The target was a UTRA domain-containing protein from Pseudonocardiaceae, represented by a sequence that may be one domain of it: MLTVHQVRLRHEDELMAIPEVVAVTEHENAEMPLIRVFITGRPQRARIPAVLDGYPVEVLIRRKRPF

The starting binder was a nanobody (VHH) with the sequence: QVQLVESGGGLVQAGGSLRLSCAASGRTLSDYIVGWFRQAPGKEREIVGAILVASGSTYYADSVRGRVTISRDYAQNTVYLQMNSLKPEDTAVYYCAAALYYTPDDLGNSGFYHYWGQGTQVTVSS

Here is the predicted structure of the unmutated complex.
């Protein structure tokens, strides 16, 4: 079983190649490990998997980083 | 291929509660986002809420926020819609639907869900 970090590294390049995707992170502080994919709210809608290698993928709309 | 069957609909008085079930076969729902939709006579199908089954994260339409809860049971391969404080305007056919891909903007768009149940009727009397 891959860790969420290994799964993020495995998929990061293909996710970042999607035009709407601006960042991909992993989260181990959630109730369970998950991957977060940050997208712009552009008209062309991305097709992002709900699960990658057994980890949930939370897709969030973000216009820019908080800092 | 996943097949979905809704159940638990019926006649209930205003102020009452119902729990709807969306039982899946063919594949585990853990790979899916599952949406609950409803369609009243003469109206367009509208989202009630959705769940990312693997994490349990939920999303609700504003019109039902605070009155519904979506949950899942892995062992039964089933998603539930608990509805409380029912109103006559909640009368509709309720559908569950599943998709392998999503963005937050797609959750309410019925055209992005590929697998649908046949629906269960909920009737709320005054």
């Amino acid at each position: 079983m891959l860790t969420v970090h290994q799964v993020r590294l495995r998929h990061e390049d293909e996710l970042m190649a999607i035009p709407e995707v601006v960042a991909v992170t992993e989260h181990e502080n959630a109730e369970m490990p998950l991957i977060r994919v940050f997208i712009t709210g552009r008209p062309q809608r991305a097709r992002i998997p709900a699960v990658l290698d057994g980890y949930p993928v939370e897709v969030l709309i973000r216009r820019k980083r908080p800092f | 291929q996943v097949q979905l069957v809704e159940s638990g609909g019926g006649l209930v008085q205003a102020g009452g509660s119902l729990r709807l079930s969306c039982a899946a076969s063919g594949r585990t729902l853990s790979d899916y986002i599952v949406g609950w939709f409803r369609q009243a006579p003469g109206k367009e199908r509208e989202i009630v809420g959705a769940i990312l089954v693997a994490s349990g994260s939920t999303y609700y339409a504003d019109s039902v926020r605070g009155r519904v809860t979506i949950s899942r049971d892995y062992a039964q391969n089933t998603v539930y819609l608990q509805m409380n404080s029912l109103k006559p305007e909640d009368t509709a056919v309720y559908y569950c639907a599943a998709a392998l891909y999503y963005t937050p903007d797609d959750l309410g768009n019925s055209g992005f869900y590929h697998y649908w149940g046949q629906g269960t009727q909920v009737t709320v009397s005054s």

The site combined strand residues of the target (Ile39, Pro56 to Val59, and Ile61) with loop residues, chiefly in the stretch from Arg42 to Val51. It offered aliphatic side chains for packing, backbone groups for hydrogen bonding, and charged arginines. The starting nanobody engaged it mainly through CDR3, with CDR2 lying against target Ala50 and Pro56. Residues are numbered sequentially along each chain, without an antibody numbering scheme. All structures and binding effects described here were computed, and none was measured.

## Candidate 1: positions 103 and 106

Thr103→Ser + Asp106→Gln, both in CDR3, was predicted to strengthen binding relative to the starting design. Thr103 had packed against target Ile39, Ala46 and Val59, whereas the smaller serine only grazed Ile39, Gln44 and Ala46. At position 106, a salt bridge with target Arg45 gave way to a hydrogen bond from glutamine to the backbone of target Gln44. The longer, neutral amide may have suited this loop better, although neither substitution was tested alone. Both were carried forward.

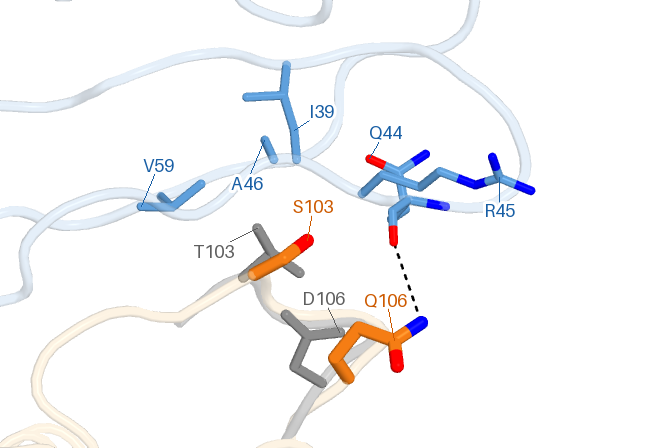
Thr103→Ser + Asp106→Gln near target Ile39, Gln44, Arg45 and Ala46, with old side chains in gray, new ones in orange and target residues in blue. The close-ups each come from a single predicted structure, whose polar contacts are dashed; the discussion ignores those that don't recur across predictions.

## Candidate 2: position 102

With Tyr102→Ile, predicted binding was far weaker than for the best design so far. This CDR3 tyrosine had hydrogen-bonded through its main chain to that of target Ile48, packed against Ala50 and Val59, and bonded to the backbone of Val57 and Val59. The variant could not be placed reliably, perhaps because isoleucine has neither the reach nor the hydroxyl to link loop and strand.

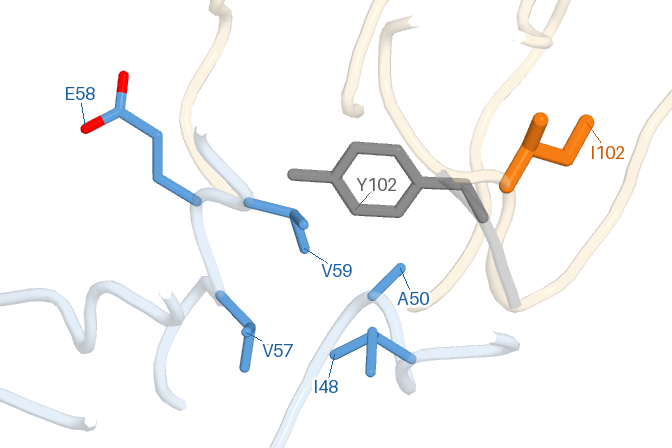
Tyr102→Ile laid onto the earlier design's pose, with target Ile48, Ala50, Val57 and Val59.

## Candidate 3: positions 33 and 104

Ile33→Lys + Pro104→Lys gave a much poorer predicted binder. Ile33 in CDR1 had rested on target Ala50, and Pro104 in CDR3 on Val59 and Ile61. No dependable binding arrangement emerged for the variant. Placing charges against nonpolar surfaces was a plausible cause, but either lysine could have been responsible.

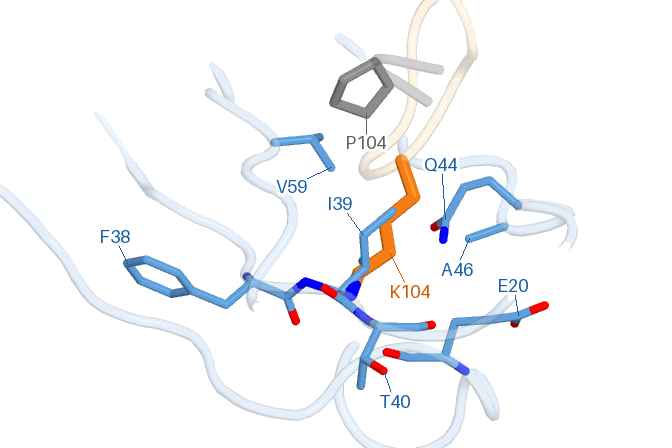
Pro104→Lys superimposed on the earlier design's pose, near target Ile39, Gln44, Ala46 and Val59.

## Candidate 4: positions 32 and 52

The modelled interaction became far weaker with Tyr32→Met + Leu52→Ile. Tyr32 in CDR1 had made no consistent target contact, and Leu52 in CDR2 only brushed target Val57 in the best design so far. These sparse contacts did not explain the loss, and the variant's position on the target was uncertain.

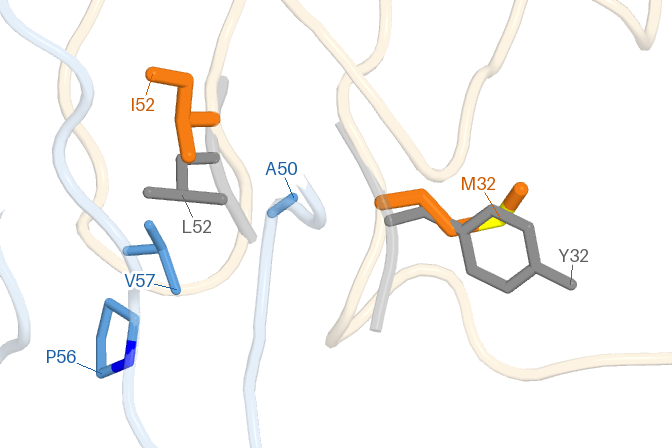
Tyr32→Met + Leu52→Ile, with target Ala50, Pro56 and Val57.

## Candidate 5: positions 52 and 112

Leu52→Tyr + Phe112→Met was predicted to be very harmful. It put a bulky ring where leucine had lightly touched target Val57, and removed the CDR3 ring that lay against target Arg47. Crowding at position 52 was one possibility, but the paired substitutions and the lack of a reliable complex left the cause open.

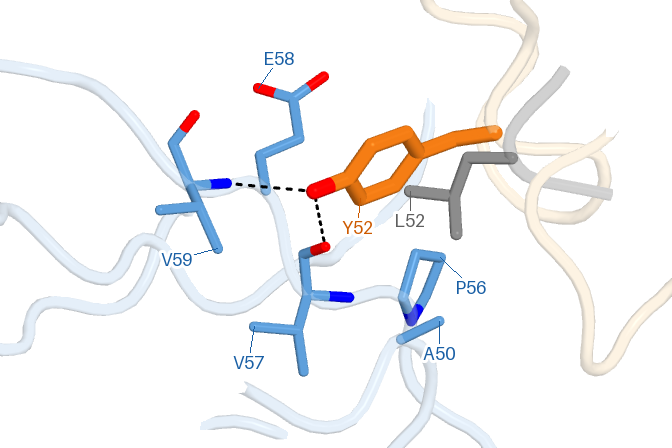
Leu52→Tyr beside target Ala50 and Pro56 to Val59.

## Candidate 6: position 52

On its own, Leu52→Glu was predicted to weaken binding greatly. Leucine's slight contact with target Val57 therefore understated the sensitivity of this position. The variant had no trustworthy placement, but a carboxylate would plausibly be poorly solvated near target Ala50, Pro56 and Val57, and might be repelled by Glu58.

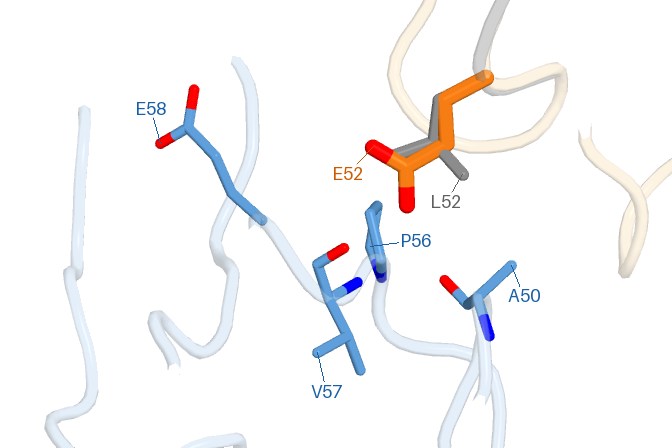
Leu52→Glu overlaid on the earlier design's pose, with target Ala50, Pro56, Val57 and Glu58.

## Candidate 7: positions 102 and 112

The candidate carrying Tyr102→Ser + Phe112→Tyr was a far poorer predicted binder, with no well-defined complex. Serine retained a hydroxyl but was probably too short to reach the backbone of target Val57 and Val59, or to replace the ring's packing. The hydroxyl added at position 112, which had contacted target Arg47, may also have contributed.

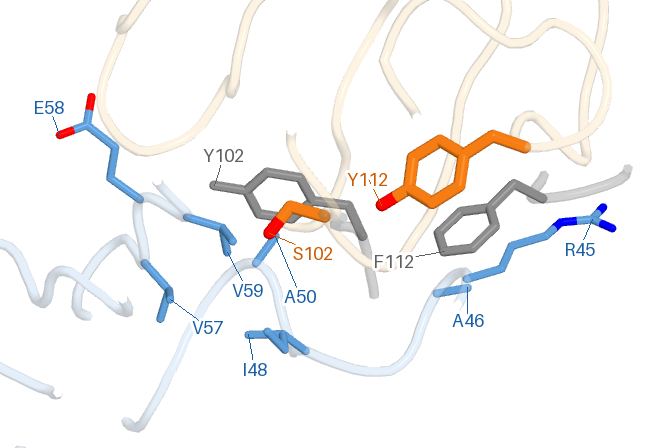
Tyr102→Ser + Phe112→Tyr, with target Arg45, Ala46, Ile48, Ala50, Val57 and Val59.

## Candidate 8: positions 100 and 103

Predicted binding was much weaker after Leu100→Phe + Ser103→Met. Leu100 in CDR3 had shared a main-chain hydrogen bond with target Ala50, while Ser103 sat lightly against Ile39, Gln44 and Ala46. Either larger side chain might have displaced CDR3 from the target backbone, although the modelled arrangement was too uncertain to show this.

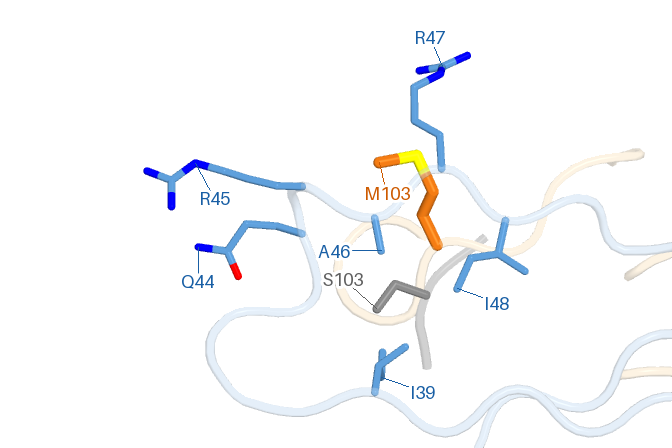
Ser103→Met among target Ile39 and Gln44 to Ile48.

## Candidate 9: positions 32 and 102

Tyr32→Arg + Tyr102→Glu made the modelled interaction far weaker, and no convincing binding mode remained. Of the two tyrosines, only Tyr102 had contacted the target steadily. Exchanging its ring for a charge beside target Ala50 and Val59 seemed the likelier cause, though an effect of Arg32 could not be excluded.

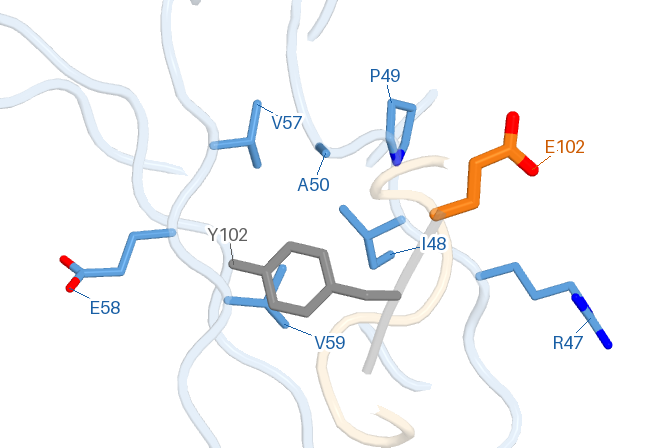
Tyr102→Glu laid onto the earlier design's pose, with target Arg47 to Ala50 and Val57 to Val59.

## Candidate 10: positions 52 and 112

Leu52→Tyr + Phe112→Tyr was predicted to weaken binding sharply. The original residues had met target Val57 and Arg47, respectively, and their replacements could not be located with confidence. Each substitution had already appeared in a much poorer predicted binder, but always with a partner, so their separate effects remained unresolved.

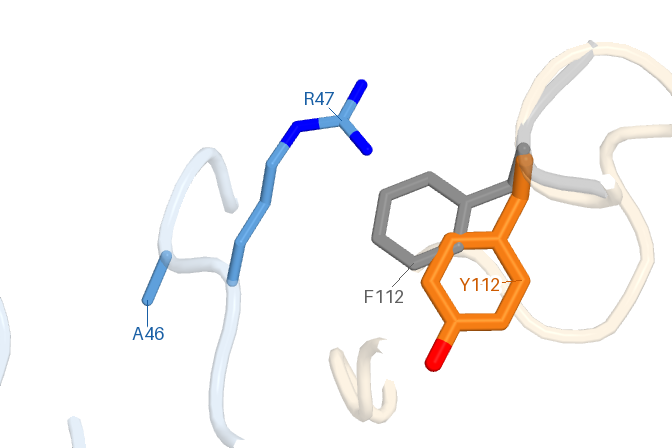
Phe112→Tyr superimposed on the earlier design's pose, beside target Ala46 and Arg47.

## Candidate 11: position 52

Leu52→Asn was predicted to be harmful, though less so than glutamate had been. Asparagine made glancing contacts with target Ala50 and Val57, where leucine had skimmed Val57. Since the two side chains are broadly similar in shape, the result suggested that leucine's nonpolar character mattered here.

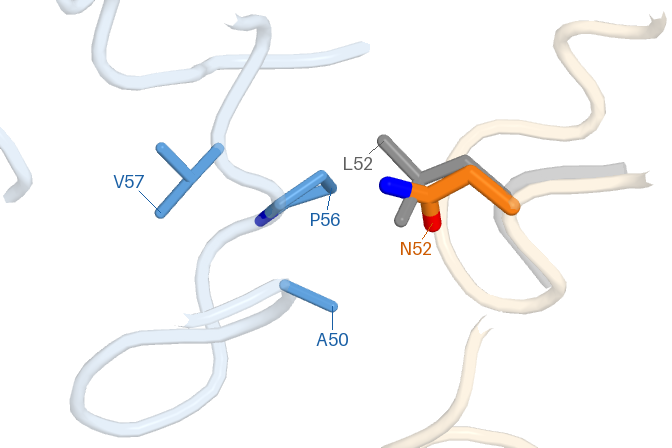
Leu52→Asn near target Ala50, Pro56 and Val57.

## Candidate 12: positions 100 and 105

Leu100→Phe + Asp105→Ile produced a much poorer predicted binder that lacked a reliable placement. Asp105 in CDR3 had lain against target Gln44 and Ile61, a partly polar setting in which an isoleucine side chain could offer no hydrogen bond. Alternatively, Phe100 may have disturbed the main-chain bond to target Ala50.

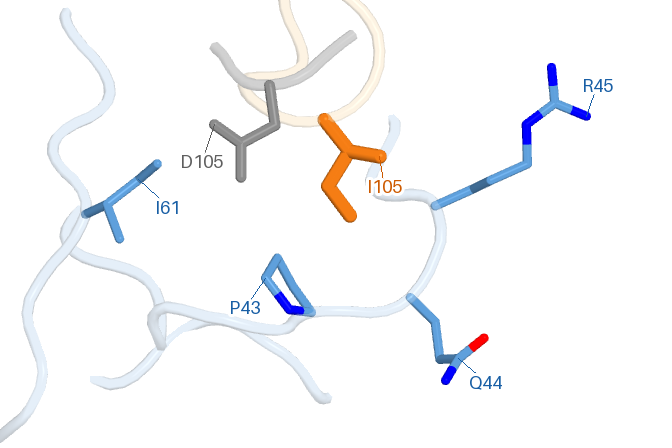
Asp105→Ile with target Pro43, Gln44, Arg45 and Ile61.

## Candidate 13: position 31

Asp31→Ser was predicted to be harmless, leaving binding about the same. The CDR1 aspartate had made only faint contact with target Ala50 and Val51, and serine settled against Val51. The negative charge thus appeared dispensable, but the substitution brought no clear gain and was not retained.

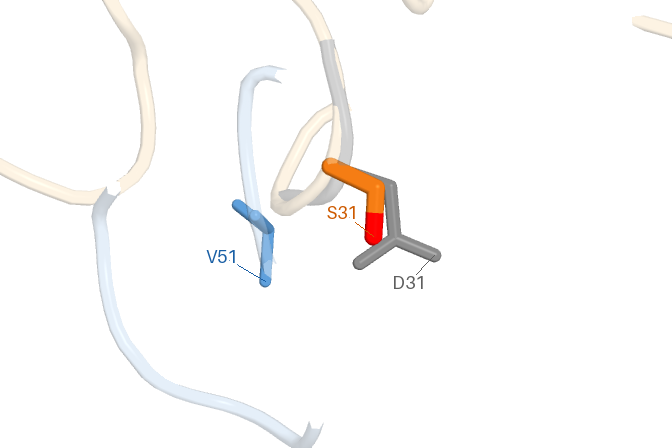
Asp31→Ser beside target Val51.

## Candidate 14: position 102

With Tyr102→Arg, the modelled interaction became far weaker and its geometry uncertain. Arginine is long and can donate hydrogen bonds, yet its flexible, charged side chain apparently could not replace a ring that packed against target Ala50 and Val59 while presenting a hydroxyl to the strand backbone.

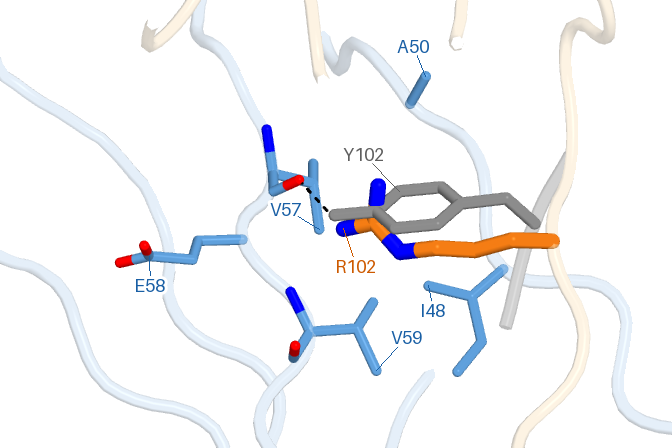
Tyr102→Arg with target Ile48, Ala50 and Val57 to Val59.

## Candidate 15: position 101

Tyr101→Val was predicted to be severely harmful. This CDR3 tyrosine had stretched across target Arg47, Ile48 and Pro49. No credible complex was obtained with valine, whose short, branched side chain probably could not cover the same length of loop.

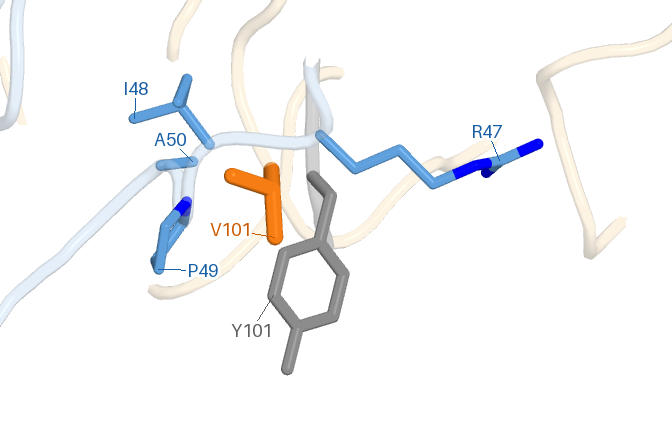
Tyr101→Val overlaid on the earlier design's pose, with target Arg47 to Ala50.

## Candidate 16: position 112

Phe112→Leu gave a better predicted binder. Leucine packed against target Arg47 as phenylalanine had, so an aromatic ring was not needed for this contact. The smaller side chain may have fitted more comfortably, although the contacts alone did not explain the gain. Leu112 joined Ser103 and Gln106 in the best design so far.

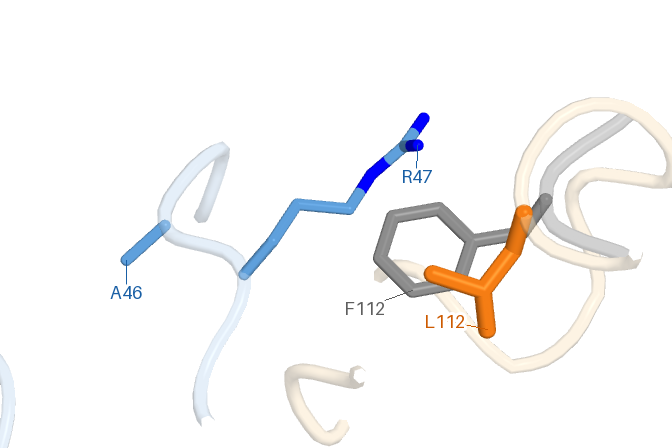
Phe112→Leu beside target Ala46 and Arg47.

## Candidate 17: positions 55 and 111

After Ser55→Ile + Gly111→Asp, predicted binding was stronger. In CDR2, isoleucine kept serine's packing against target Pro56 and extended it to Glu58. In CDR3, aspartate only grazed target Arg47, as glycine had, but brought a complementary charge.

Elsewhere, binder Asp105 gained a salt bridge with target Arg42, and packing against target Ala50 shifted from binder Leu52 toward Ile33. The improvement could have reflected added packing, electrostatics or this wider adjustment. Both substitutions were carried forward.

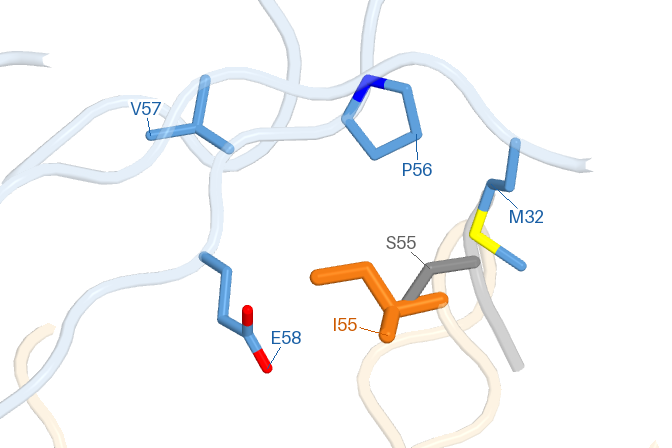
Ser55→Ile with target Met32, Pro56, Val57 and Glu58.

## Candidate 18: positions 55 and 104

Ile55→Thr + Pro104→Leu was predicted to weaken binding greatly, leaving no dependable model of the complex. Threonine offered less nonpolar surface to target Pro56 and Glu58, while leucine replaced the compact ring that had rested on Val59 and Ile61. Proline may have helped hold CDR3 in shape, which would also fit the earlier lysine result, but it was never substituted alone.

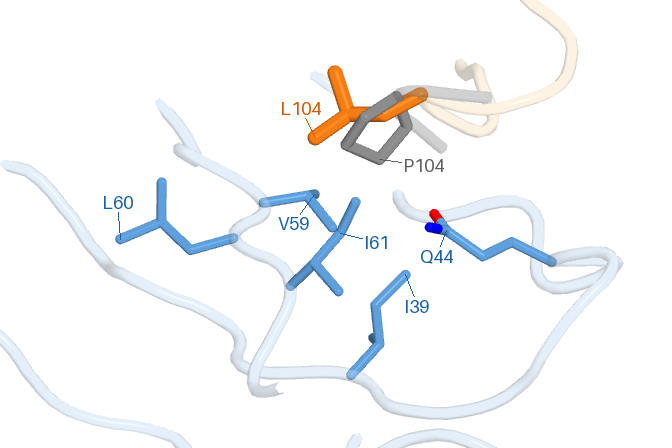
Pro104→Leu laid onto the earlier design's pose, with target Ile39, Gln44, Val59 and Ile61.

## The resulting design

Candidate 17 was the best overall and a far better predicted binder than the starting nanobody, although its interface was modelled with only moderate confidence. It carried Ser55→Ile + Thr103→Ser + Asp106→Gln + Gly111→Asp + Phe112→Leu.

Its sequence was: QVQLVESGGGLVQAGGSLRLSCAASGRTLSDYIVGWFRQAPGKEREIVGAILVAIGSTYYADSVRGRVTISRDYAQNTVYLQMNSLKPEDTAVYYCAAALYYSPDQLGNSDLYHYWGQGTQVTVSS

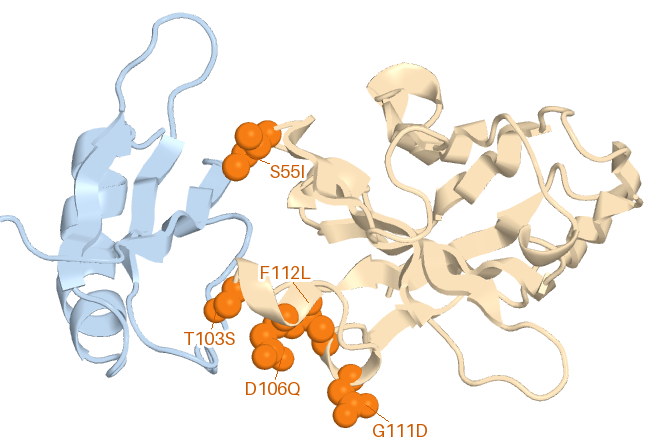
The whole final complex, with the target in pale blue, the binder in pale orange and side chains that differ from the start as orange spheres.

## What the predictions favored

The predictions favored a CDR3 that paired with the target's backbone while covering its nonpolar side chains. Binder Leu100 and Tyr102 made main-chain hydrogen bonds to target Ala50 and Ile48, respectively, Tyr101 covered Arg47 to Pro49, and Pro104 met Val59 and Ile61. The evidence was clearest for keeping tyrosine at positions 101 and 102, where single substitutions were very costly.

Small or polar residues were favored along the target loop. In the final model, binder Ser103 bonded to the backbone of target Ala46, Asp105 engaged Arg42 and Gln44, and Gln106 bonded to Arg47 and the Gln44 backbone. Aliphatic side chains suited the flanks, with leucine at binder positions 52 and 112 and isoleucine at 55, the last supported only together with Asp111.

The predictions argued against aliphatic or charged replacements for Tyr102, valine at 101, and polar or acidic residues at 52. Less directly, paired substitutions cautioned against extra bulk at 52, 100 and 103, and against removing Pro104 or Asp105.